The target is a UPF0147 family protein from a Candidatus Woesearchaeota archaeon.

Target sequence: MTEKEGVNNEAEKLNEIVDALSAINNDPAVPKSVREKVKNSIETLNQENLDLAVKINKSLQELEEITENQGIPAYTKTQIWGAVSLLESVPVEQ

Starting binder sequence: SEARAERRRRRLEIALRFLEDALREDGDVEAALAYIEQAKDDPEIGRMAEEAFDRVMREIEARQ

Structure prediction before any mutation:
């Protein structure tokens, strides 16, 4: 009951996250290795057969891997941090 | 839960990495402080972020 009643709000947050990540993925000034990892996170969030908590956890893991890259532009780090904050704000209760 | 704790831990790792990069690579103290302020909603994470900030700032100052 509780999880399903929040689905529309969660979907709106997921769309906001995907939009933010897509801006990074479409930016040619962002290193290709970073864009590839961002694309993976977008694909994870768009999978219809994954549980919401799984989507969030996998996306965060994928974005954490970006922190191992060097040469990420400062404005891109701010964009990634914003997406990470949005991901963590999604109410996923067991 | 284990899943929620793991999400918070990953957020911490991202914050610490970006904070250290902001200071070491970008020289952007304001960005690093913003990461700390956002991390303070979790007292443990906030404390770790402040400790990392102090450590990296002292490292940078020692090289000047």
């Amino acid at each position: 009951m509780t999880e399903k009643e929040g689905v529309n709000n969660e979907a709106e947050k997921l769309n906001e996250i995907v939009d933010a990540l897509s801006a990074i993925n479409n930016d040619p000034a962002v290193p290709k290795s970073v864009r590839e990892k961002v694309k993976n996170s977008i694909e994870t969030l768009n999978q219809e057969n994954l549980d919401l908590a799984v989507k969030i956890n996998k996306s965060l893991q994928e974005l954490e891997e970006i922190t191992e890259n060097q040469g990420i532009p400062a404005y891109t780090k701010t964009q990634i941090w914003g997406a990470v904050s949005l991901l963590e704000s999604v109410p996923v209760e067991q | 839960s284990e899943a929620r704790a793991e999400r918070r831990r990953r957020r911490l790792e991202i914050a610490l990495r970006f904070l250290e990069d902001a200071l070491r690579e970008d020289g952007d103290v304001e960005a690093a402080l913003a990461y700390i302020e956002q991390a303070k909603d979790d007292p443990e994470i906030g404390r770790m972020a402040e400790e990392a900030f102090d450590r990296v700032m002292r490292e940078i100052e020692a090289r000047q």

All structures and binding changes described here are computed predictions, and none is confirmed by measurement.

## Trial 1: E25I

Glu25, in the binder's first helix, forms a salt bridge with the target's Lys77. Versus the parent sequence, the E25I variant is predicted to be about as good a binder. Ile25 only grazes the target's Gln70, so the salt bridge seems dispensable here. The parent stays.

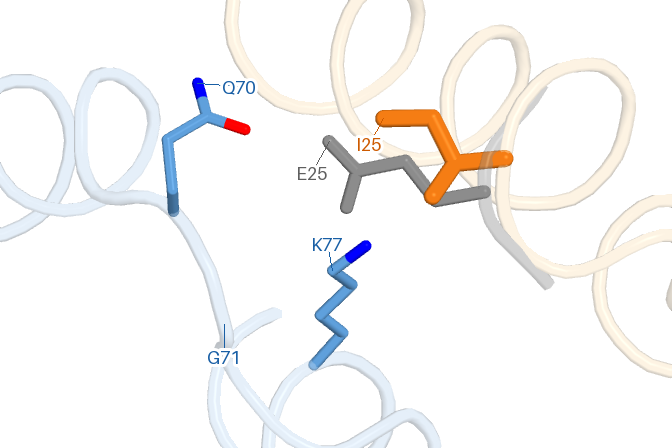
E25I near the target's Gln70 and Lys77, with the old side chain gray, the new one orange and target residues blue. Each close-up shows one of several predicted models, with close polar atoms joined by dashes; some don't hold up in repeat predictions, and the text doesn't count them.

## Trial 2: R10I/R17K

In helix 1, Arg10 lies against the target's Leu60 and Gln61 and pairs with Glu64, while Arg17 touches Thr67. Once R10I/R17K is made, the binder is expected to grip more tightly. Ile10 rests on Leu60 and Glu64, and Lys17 still meets Thr67. A compact hydrophobe may suit Leu60, though neither change is tested alone. This becomes the parent sequence.

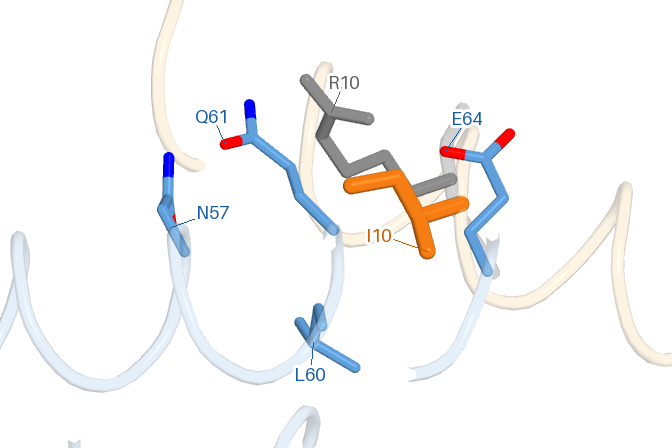
R10I beside the target's Leu60, Gln61 and Glu64.

## Trial 3: F18Y

Phe18, in helix 1, sits against the target's Thr67, Lys77 and Ile80. The model suggests that F18Y leaves affinity far lower than before. No reliable pose emerges. The added hydroxyl may be hard to accommodate with this particular set of neighbors. The change is dropped.

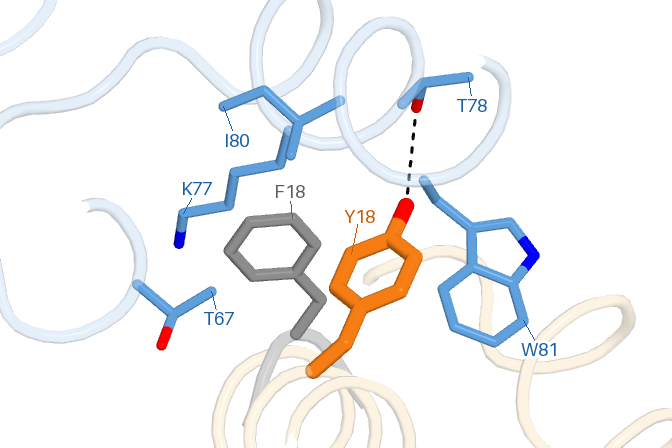
F18Y among the target's Thr67, Lys77 and Ile80.

## Trial 4: I10N/Y35Q

Ile10 contacts the target's Leu60 and Glu64, and Tyr35, in helix 2, contacts Trp81. With I10N/Y35Q included, the binder is predicted to underperform the parent badly. The complex cannot be modelled with confidence. Both changes put polar amides against greasy surfaces, and either could be responsible. Neither is kept.

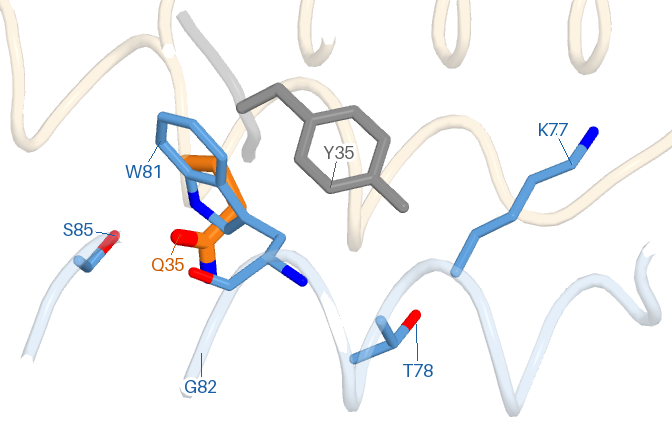
Y35Q near the target's Lys77, Thr78 and Trp81, overlaid on the parent's pose.

## Trial 5: F18L/Y35F

Phe18 touches the target's Thr67, Lys77 and Ile80, and Tyr35 touches Trp81. Versus the parent, the F18L/Y35F variant is predicted to be the stronger binder. Leu18 meets Lys77, Ile80 and Trp81, while Phe35 spreads across Lys77, Thr78 and Trp81. Together they plausibly enclose the tryptophan ring and the lysine's hydrocarbon stem more snugly. Both carry forward.

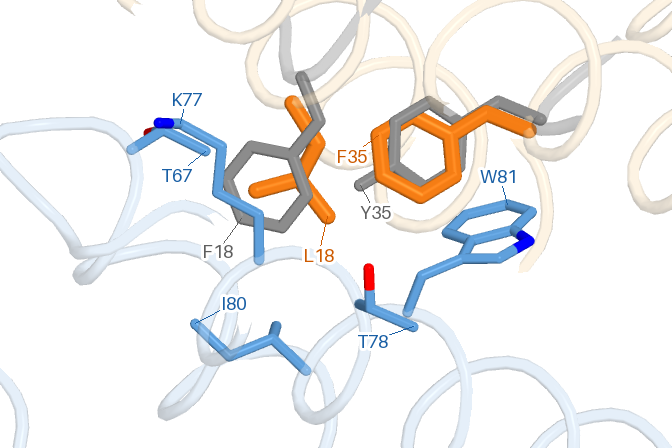
F18L/Y35F around the target's Lys77, Ile80 and Trp81.

## Trial 6: L18N/D21N/E25Y

Along helix 1, Leu18 contacts the target's Lys77, Ile80 and Trp81. Asp21 touches Lys77, and Glu25 pairs with it and hydrogen-bonds to the Gly71 backbone. Once L18N/D21N/E25Y is made, the modelled grip is much looser. No dependable pose is found. Losing a central hydrophobe along with the acids near Lys77 probably costs too much. The parent stays.

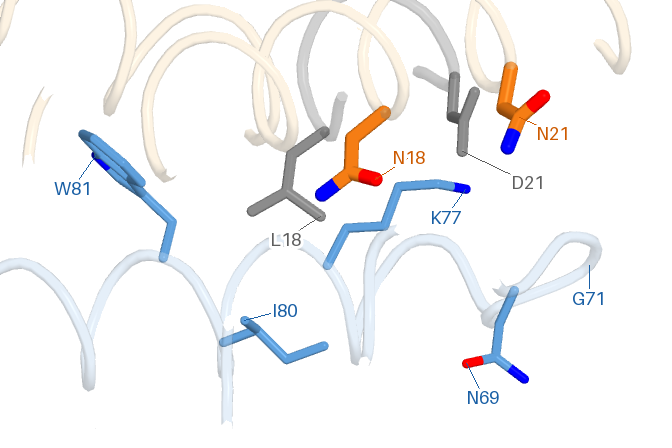
L18N/D21N near the target's Lys77, Ile80 and Trp81, overlaid on the parent's pose.

## Trial 7: R7K/R11D/E25T

In helix 1, Arg7 hydrogen-bonds to the target's Asn57 and lies on Leu60. Arg11 touches Trp81 and Glu88, and Glu25 engages Gly71 and Lys77. The model suggests that R7K/R11D/E25T leaves affinity much lower. The binder's placement becomes uncertain. Repulsion between Asp11 and the target's Glu88 is one possible cause. All are discarded.

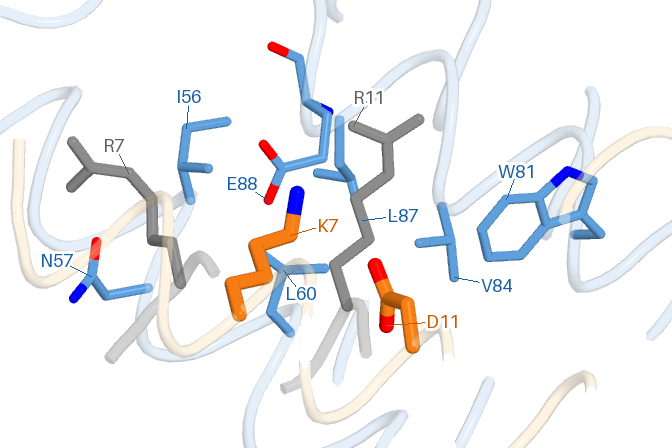
R7K/R11D near the target's Asn57, Leu60 and Glu88, overlaid on the parent's pose.

## Trial 8: A3L/L12A/A34Y/Q38G

In helix 1, Ala3 makes a backbone hydrogen bond to the target's Asn57. In helix 2, Gln38 hydrogen-bonds to Trp81 and rests against it. Leu12 and Ala34 have no lasting target contact. With A3L/L12A/A34Y/Q38G, the binder is expected to outbind the parent. Leu3 keeps the bond and adds packing on Ala53 and Asn57. Tyr34 reaches Trp81, Gly38 hardly touches it, and Ala12 stays clear. The added packing may outweigh the loss of Gln38. All carry forward.

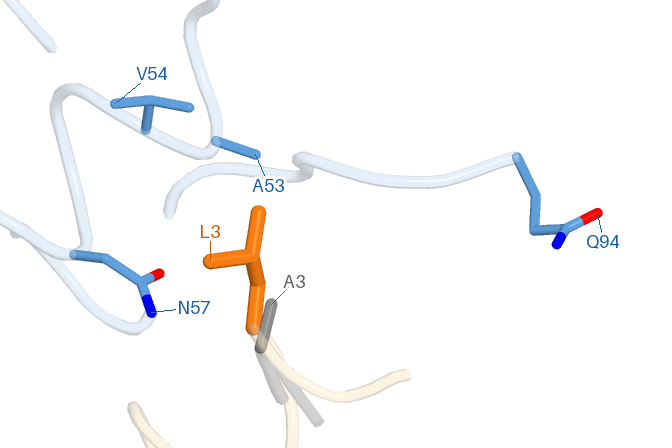
A3L beside the target's Ala53 and Asn57.

## Trial 9: I14W/E25Y/F35D

Ile14, in helix 1, nestles among the target's Leu63, Glu64, Thr67, Trp81 and Val84. Glu25 engages Gly71 and Lys77, and Phe35 covers Lys77, Thr78 and Trp81. The I14W/E25Y/F35D variant is predicted to be a far weaker binder. It yields no trustworthy pose. Trp14 may overfill its site, and Asp35 puts charge where a ring lay. The parent stays.

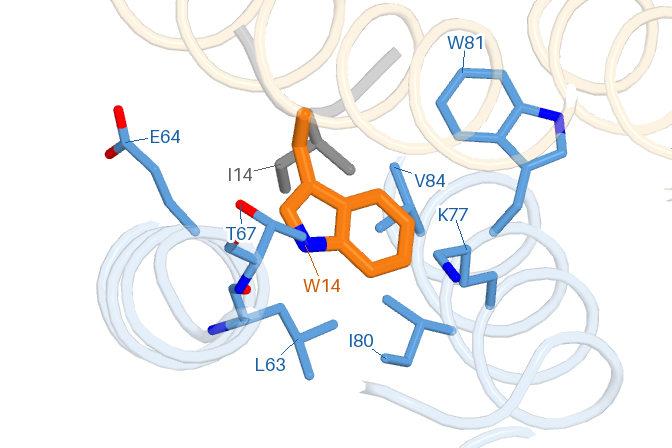
I14W among the target's Leu63, Thr67, Trp81 and Val84, overlaid on the parent's pose.

## Trial 10: E13S

Glu13, in helix 1, sits close to the target's Glu64, which is also negative. Once E13S is made, the binder is predicted to hold on more tightly. Ser13 hydrogen-bonds to Glu64, and the binder's Lys17 gains a salt bridge with the target's Glu68. This lone change probably turns repulsion into attraction, and it joins the parent sequence.

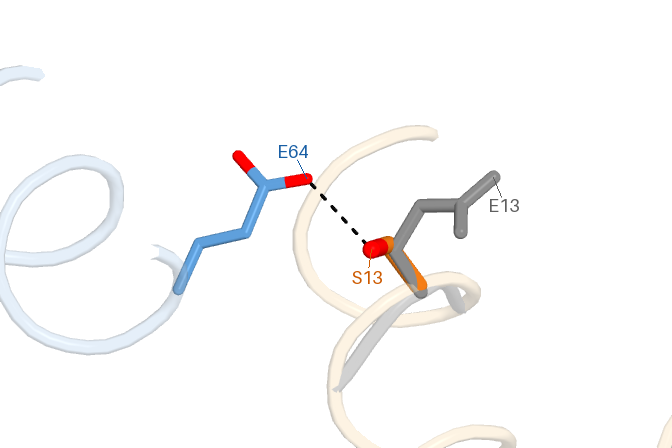
E13S beside the target's Glu64.

## Trial 11: E20R/D26H/M48Q

Asp26, in helix 1, touches the target's Ala74 and pairs with Lys77. Glu20 (helix 1) and Met48 (helix 3) make no persistent target contact. The model suggests that E20R/D26H/M48Q lowers affinity. His26 only brushes Lys77, while Arg20 and Gln48 stay off the target. The binder's Tyr34 and Phe35 lose the target's Thr78, which may contribute. The changes are dropped.

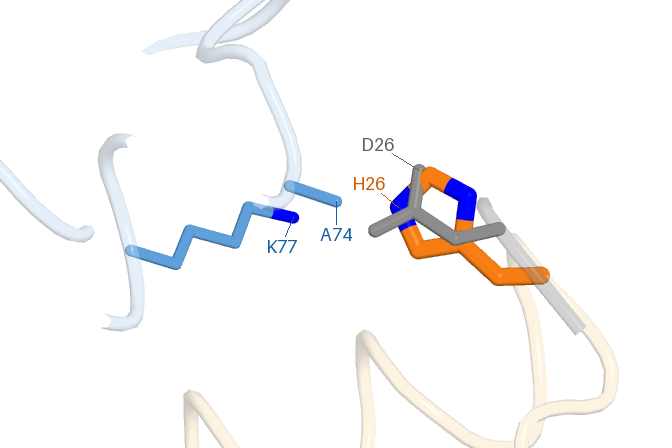
D26H near the target's Ala74 and Lys77.

## Trial 12: D26H/M48Q/M57L

Asp26 again starts against the target's Ala74 and Lys77, while Met48 and Met57, in helix 3, lie outside the interface. With D26H/M48Q/M57L, the binder is expected to fall far short of the parent. His26 touches Ala74 and hydrogen-bonds to Lys77, and Phe35 loses Thr78. These contacts do not explain so large a drop, and the helix 3 changes may disturb the binder's fold. The parent stays.

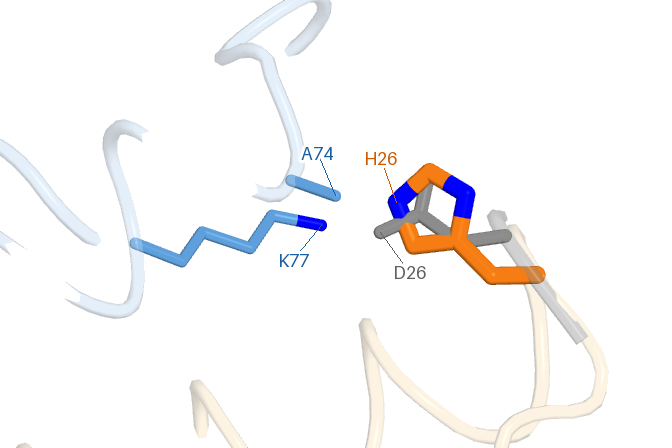
D26H with the target's Ala74 and Lys77.

## Trial 13: L16I/D26H/A39T

Leu16, in helix 1, has no regular target contact. Asp26 meets the target's Ala74 and Lys77, and Ala39, in helix 2, grazes Trp81. The L16I/D26H/A39T variant is predicted to be the stronger binder. Thr39 settles against Trp81, His26 only skims Ala74, and Ile16 stays clear. The binder's Asp21 now pairs with Lys77. Extra cover for Trp81 may help, and the effect of D26H seems to depend on its companions. All carry forward.

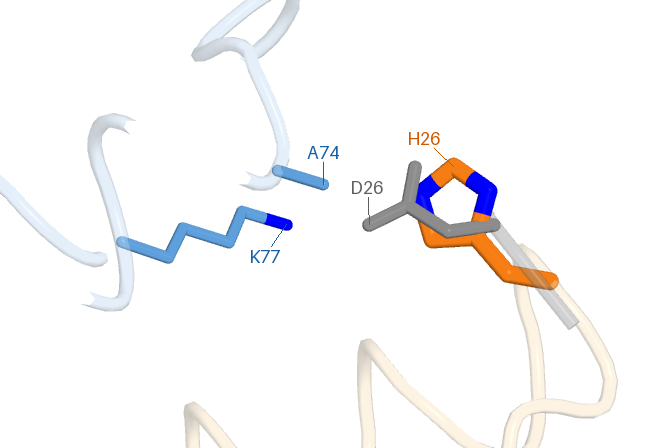
D26H alongside the target's Ala74 and Lys77.

## Trial 14: I14L/L18R/F35L

Ile14 fills the site between the target's Leu63, Thr67, Trp81 and Val84, while Leu18 and Phe35 both contact Lys77 and Trp81. Once I14L/L18R/F35L is made, the predicted grip is far looser. The pose shifts. Leu14 loses Leu63 and Thr67, Arg18 touches Trp81 and hydrogen-bonds to Ser85, and Leu35 loses steady contact. The central hydrophobic fit appears to come apart, so the parent stays.

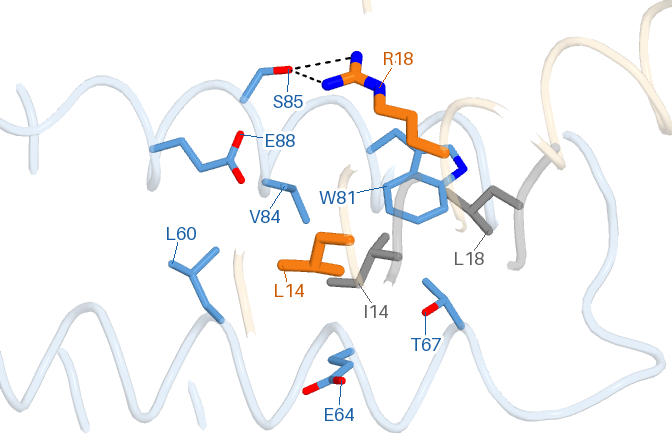
I14L/L18R near the target's Trp81, Val84 and Ser85.

## Trial 15: L3I/R7K/F35L

Leu3 rests on the target's Ala53 and Asn57. Arg7 lies on Leu60 and hydrogen-bonds to Asn57 and the Gln94 backbone, and Phe35 covers Lys77 and Trp81. The model suggests that L3I/R7K/F35L leaves affinity lower than before. Ile3 scarcely reaches Ala53, Lys7 meets Ile56, Leu60 and Glu88, and Leu35 retains only Trp81. The lost Asn57 bonds and thinner packing are likely costs. None is kept.

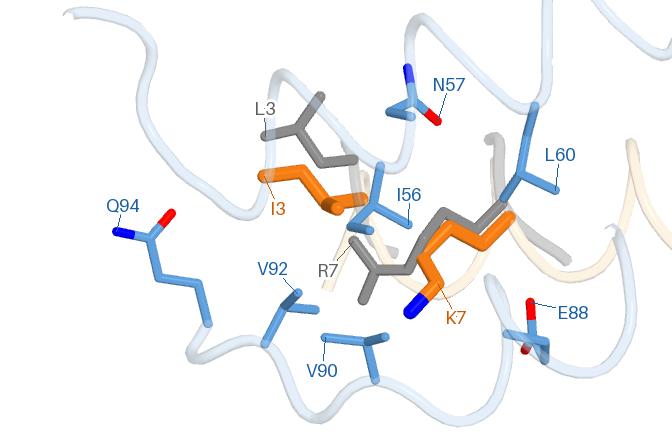
R7K/L3I near the target's Ile56, Asn57 and Leu60.

## Trial 16: I10F/H26R

Ile10 contacts the target's Leu60, Gln61 and Glu64, and His26 skims Ala74. With I10F/H26R included, the binder is predicted to underperform the parent by a wide margin. Arg26 rests on Ala74, but Phe10 only grazes Glu64, and the binder's Arg9 loses its salt bridge there. The rigid ring may fit poorly, and Arg26 brings positive charge near the target's Lys77. Both are discarded.

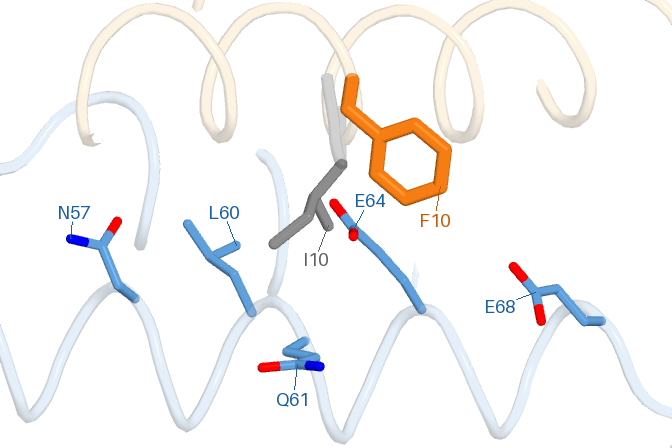
I10F near the target's Leu60, Gln61 and Glu64.

## Trial 17: L19T/A31L/V56T

Leu19, Ala31 and Val56, in helices 1, 2 and 3 respectively, make no sustained target contact. Versus the parent, the L19T/A31L/V56T variant is expected to be the stronger binder. Leu31 reaches the target's Ala74, while both threonines stay off the interface. The binder's His26 now touches Ala74 and hydrogen-bonds to Lys77, and Phe35 regains Thr78. A better-filled edge is a plausible reason. This becomes the parent sequence.

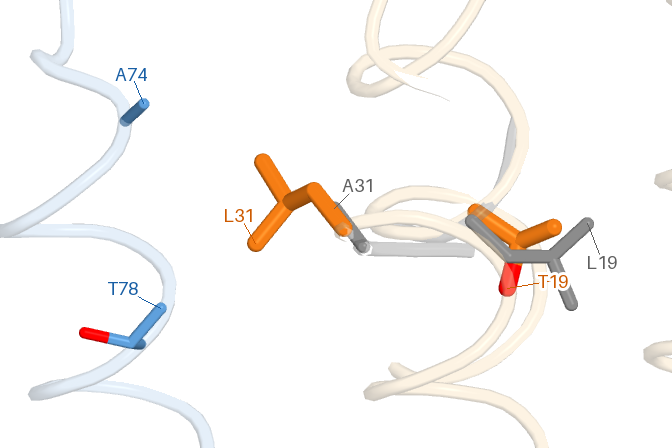
A31L/L19T with the target's Ala74 and Thr78.

## Trial 18: R7L/K17T/F35S

Arg7 hydrogen-bonds to the target's Asn57 and touches Leu60. Lys17 lies on Thr67 and Glu68, and Phe35 covers Lys77, Thr78 and Trp81. Once R7L/K17T/F35S is made, the computed grip is much looser. Leu7 meets Ile56, Asn57, Leu60 and Val92 but loses the hydrogen bond. Thr17 keeps only Thr67, and Ser35 hardly reaches Trp81. The new packing apparently cannot repay these losses. The parent stays.

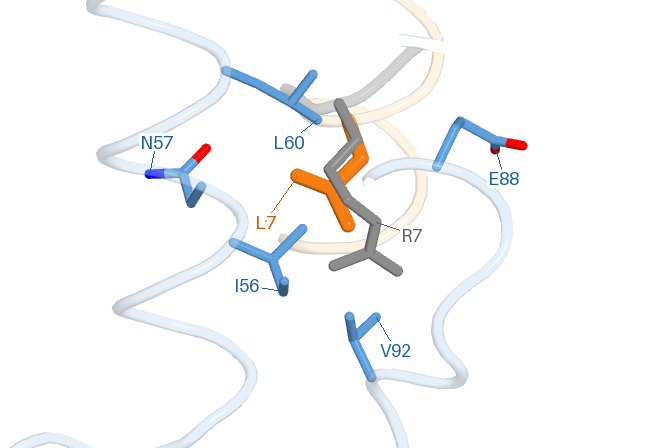
R7L among the target's Ile56, Asn57, Leu60 and Val92.

## Trial 19: L18Y/L31Q

Leu18 contacts the target's Lys77 and Trp81, and Leu31 contacts Ala74. The model suggests that L18Y/L31Q leaves affinity about where it was. Tyr18 lies against Thr67, Lys77 and Ile80, and Gln31 hydrogen-bonds to Thr78 and the Ala74 backbone. Unlike in trial 3, tyrosine is tolerated, perhaps because its neighbors have changed or Gln31 compensates. The parent stays.

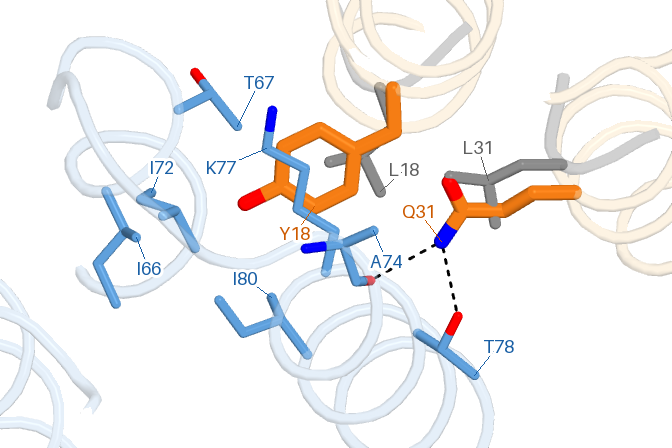
L18Y/L31Q near the target's Thr67, Ala74, Lys77 and Thr78.

## The resulting design

The best design comes from trial 17. It has a confidently modelled interface and is predicted to bind far better than the starting binder.

Final binder sequence: SELRAERRRIRASIAIKLTEDALREHGDVELALYFIEGTKDDPEIGRMAEEAFDRTMREIEARQ

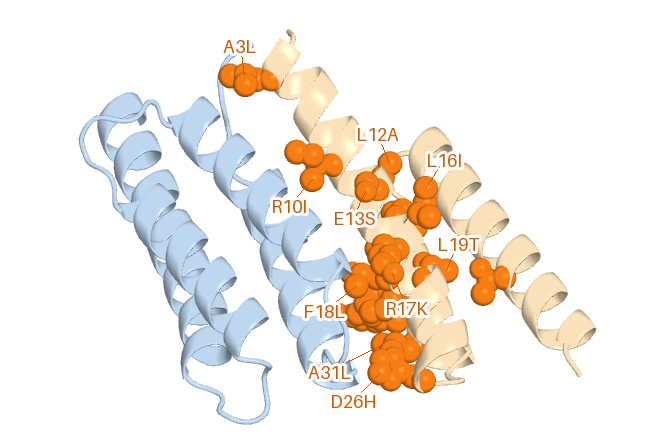
The final complex, with the target pale blue, the binder pale orange and side chains that differ from the start as orange spheres.

## What this target wants

The predictions favor hydrophobic cover around the target's Trp81 and the stem of Lys77. The binder supplies it with Ile14, Ala15 and Leu18 from helix 1 and Tyr34, Phe35 and Thr39 from helix 2. Position 35 does best with an aromatic ring, and position 18 with leucine, though tyrosine can fit in some settings. Compact Ile10 suits the target's Leu60, while Leu3 and Leu31 extend the packing to Ala53 and Ala74.

Around this core, the predictions favor Arg7 hydrogen-bonding to the target's Asn57, and binder Ser13, Arg11 and Lys17 facing the acidic Glu64, Glu88 and Glu68. Position 25 appears more forgiving.

They disfavor acids facing the target's glutamates, large rings at binder positions 10 and 14, small polar or charged residues in the hydrophobic core, and replacing Arg7. Most of these lessons come from combined changes, so they are less certain than the lesson of E13S, which is tested alone.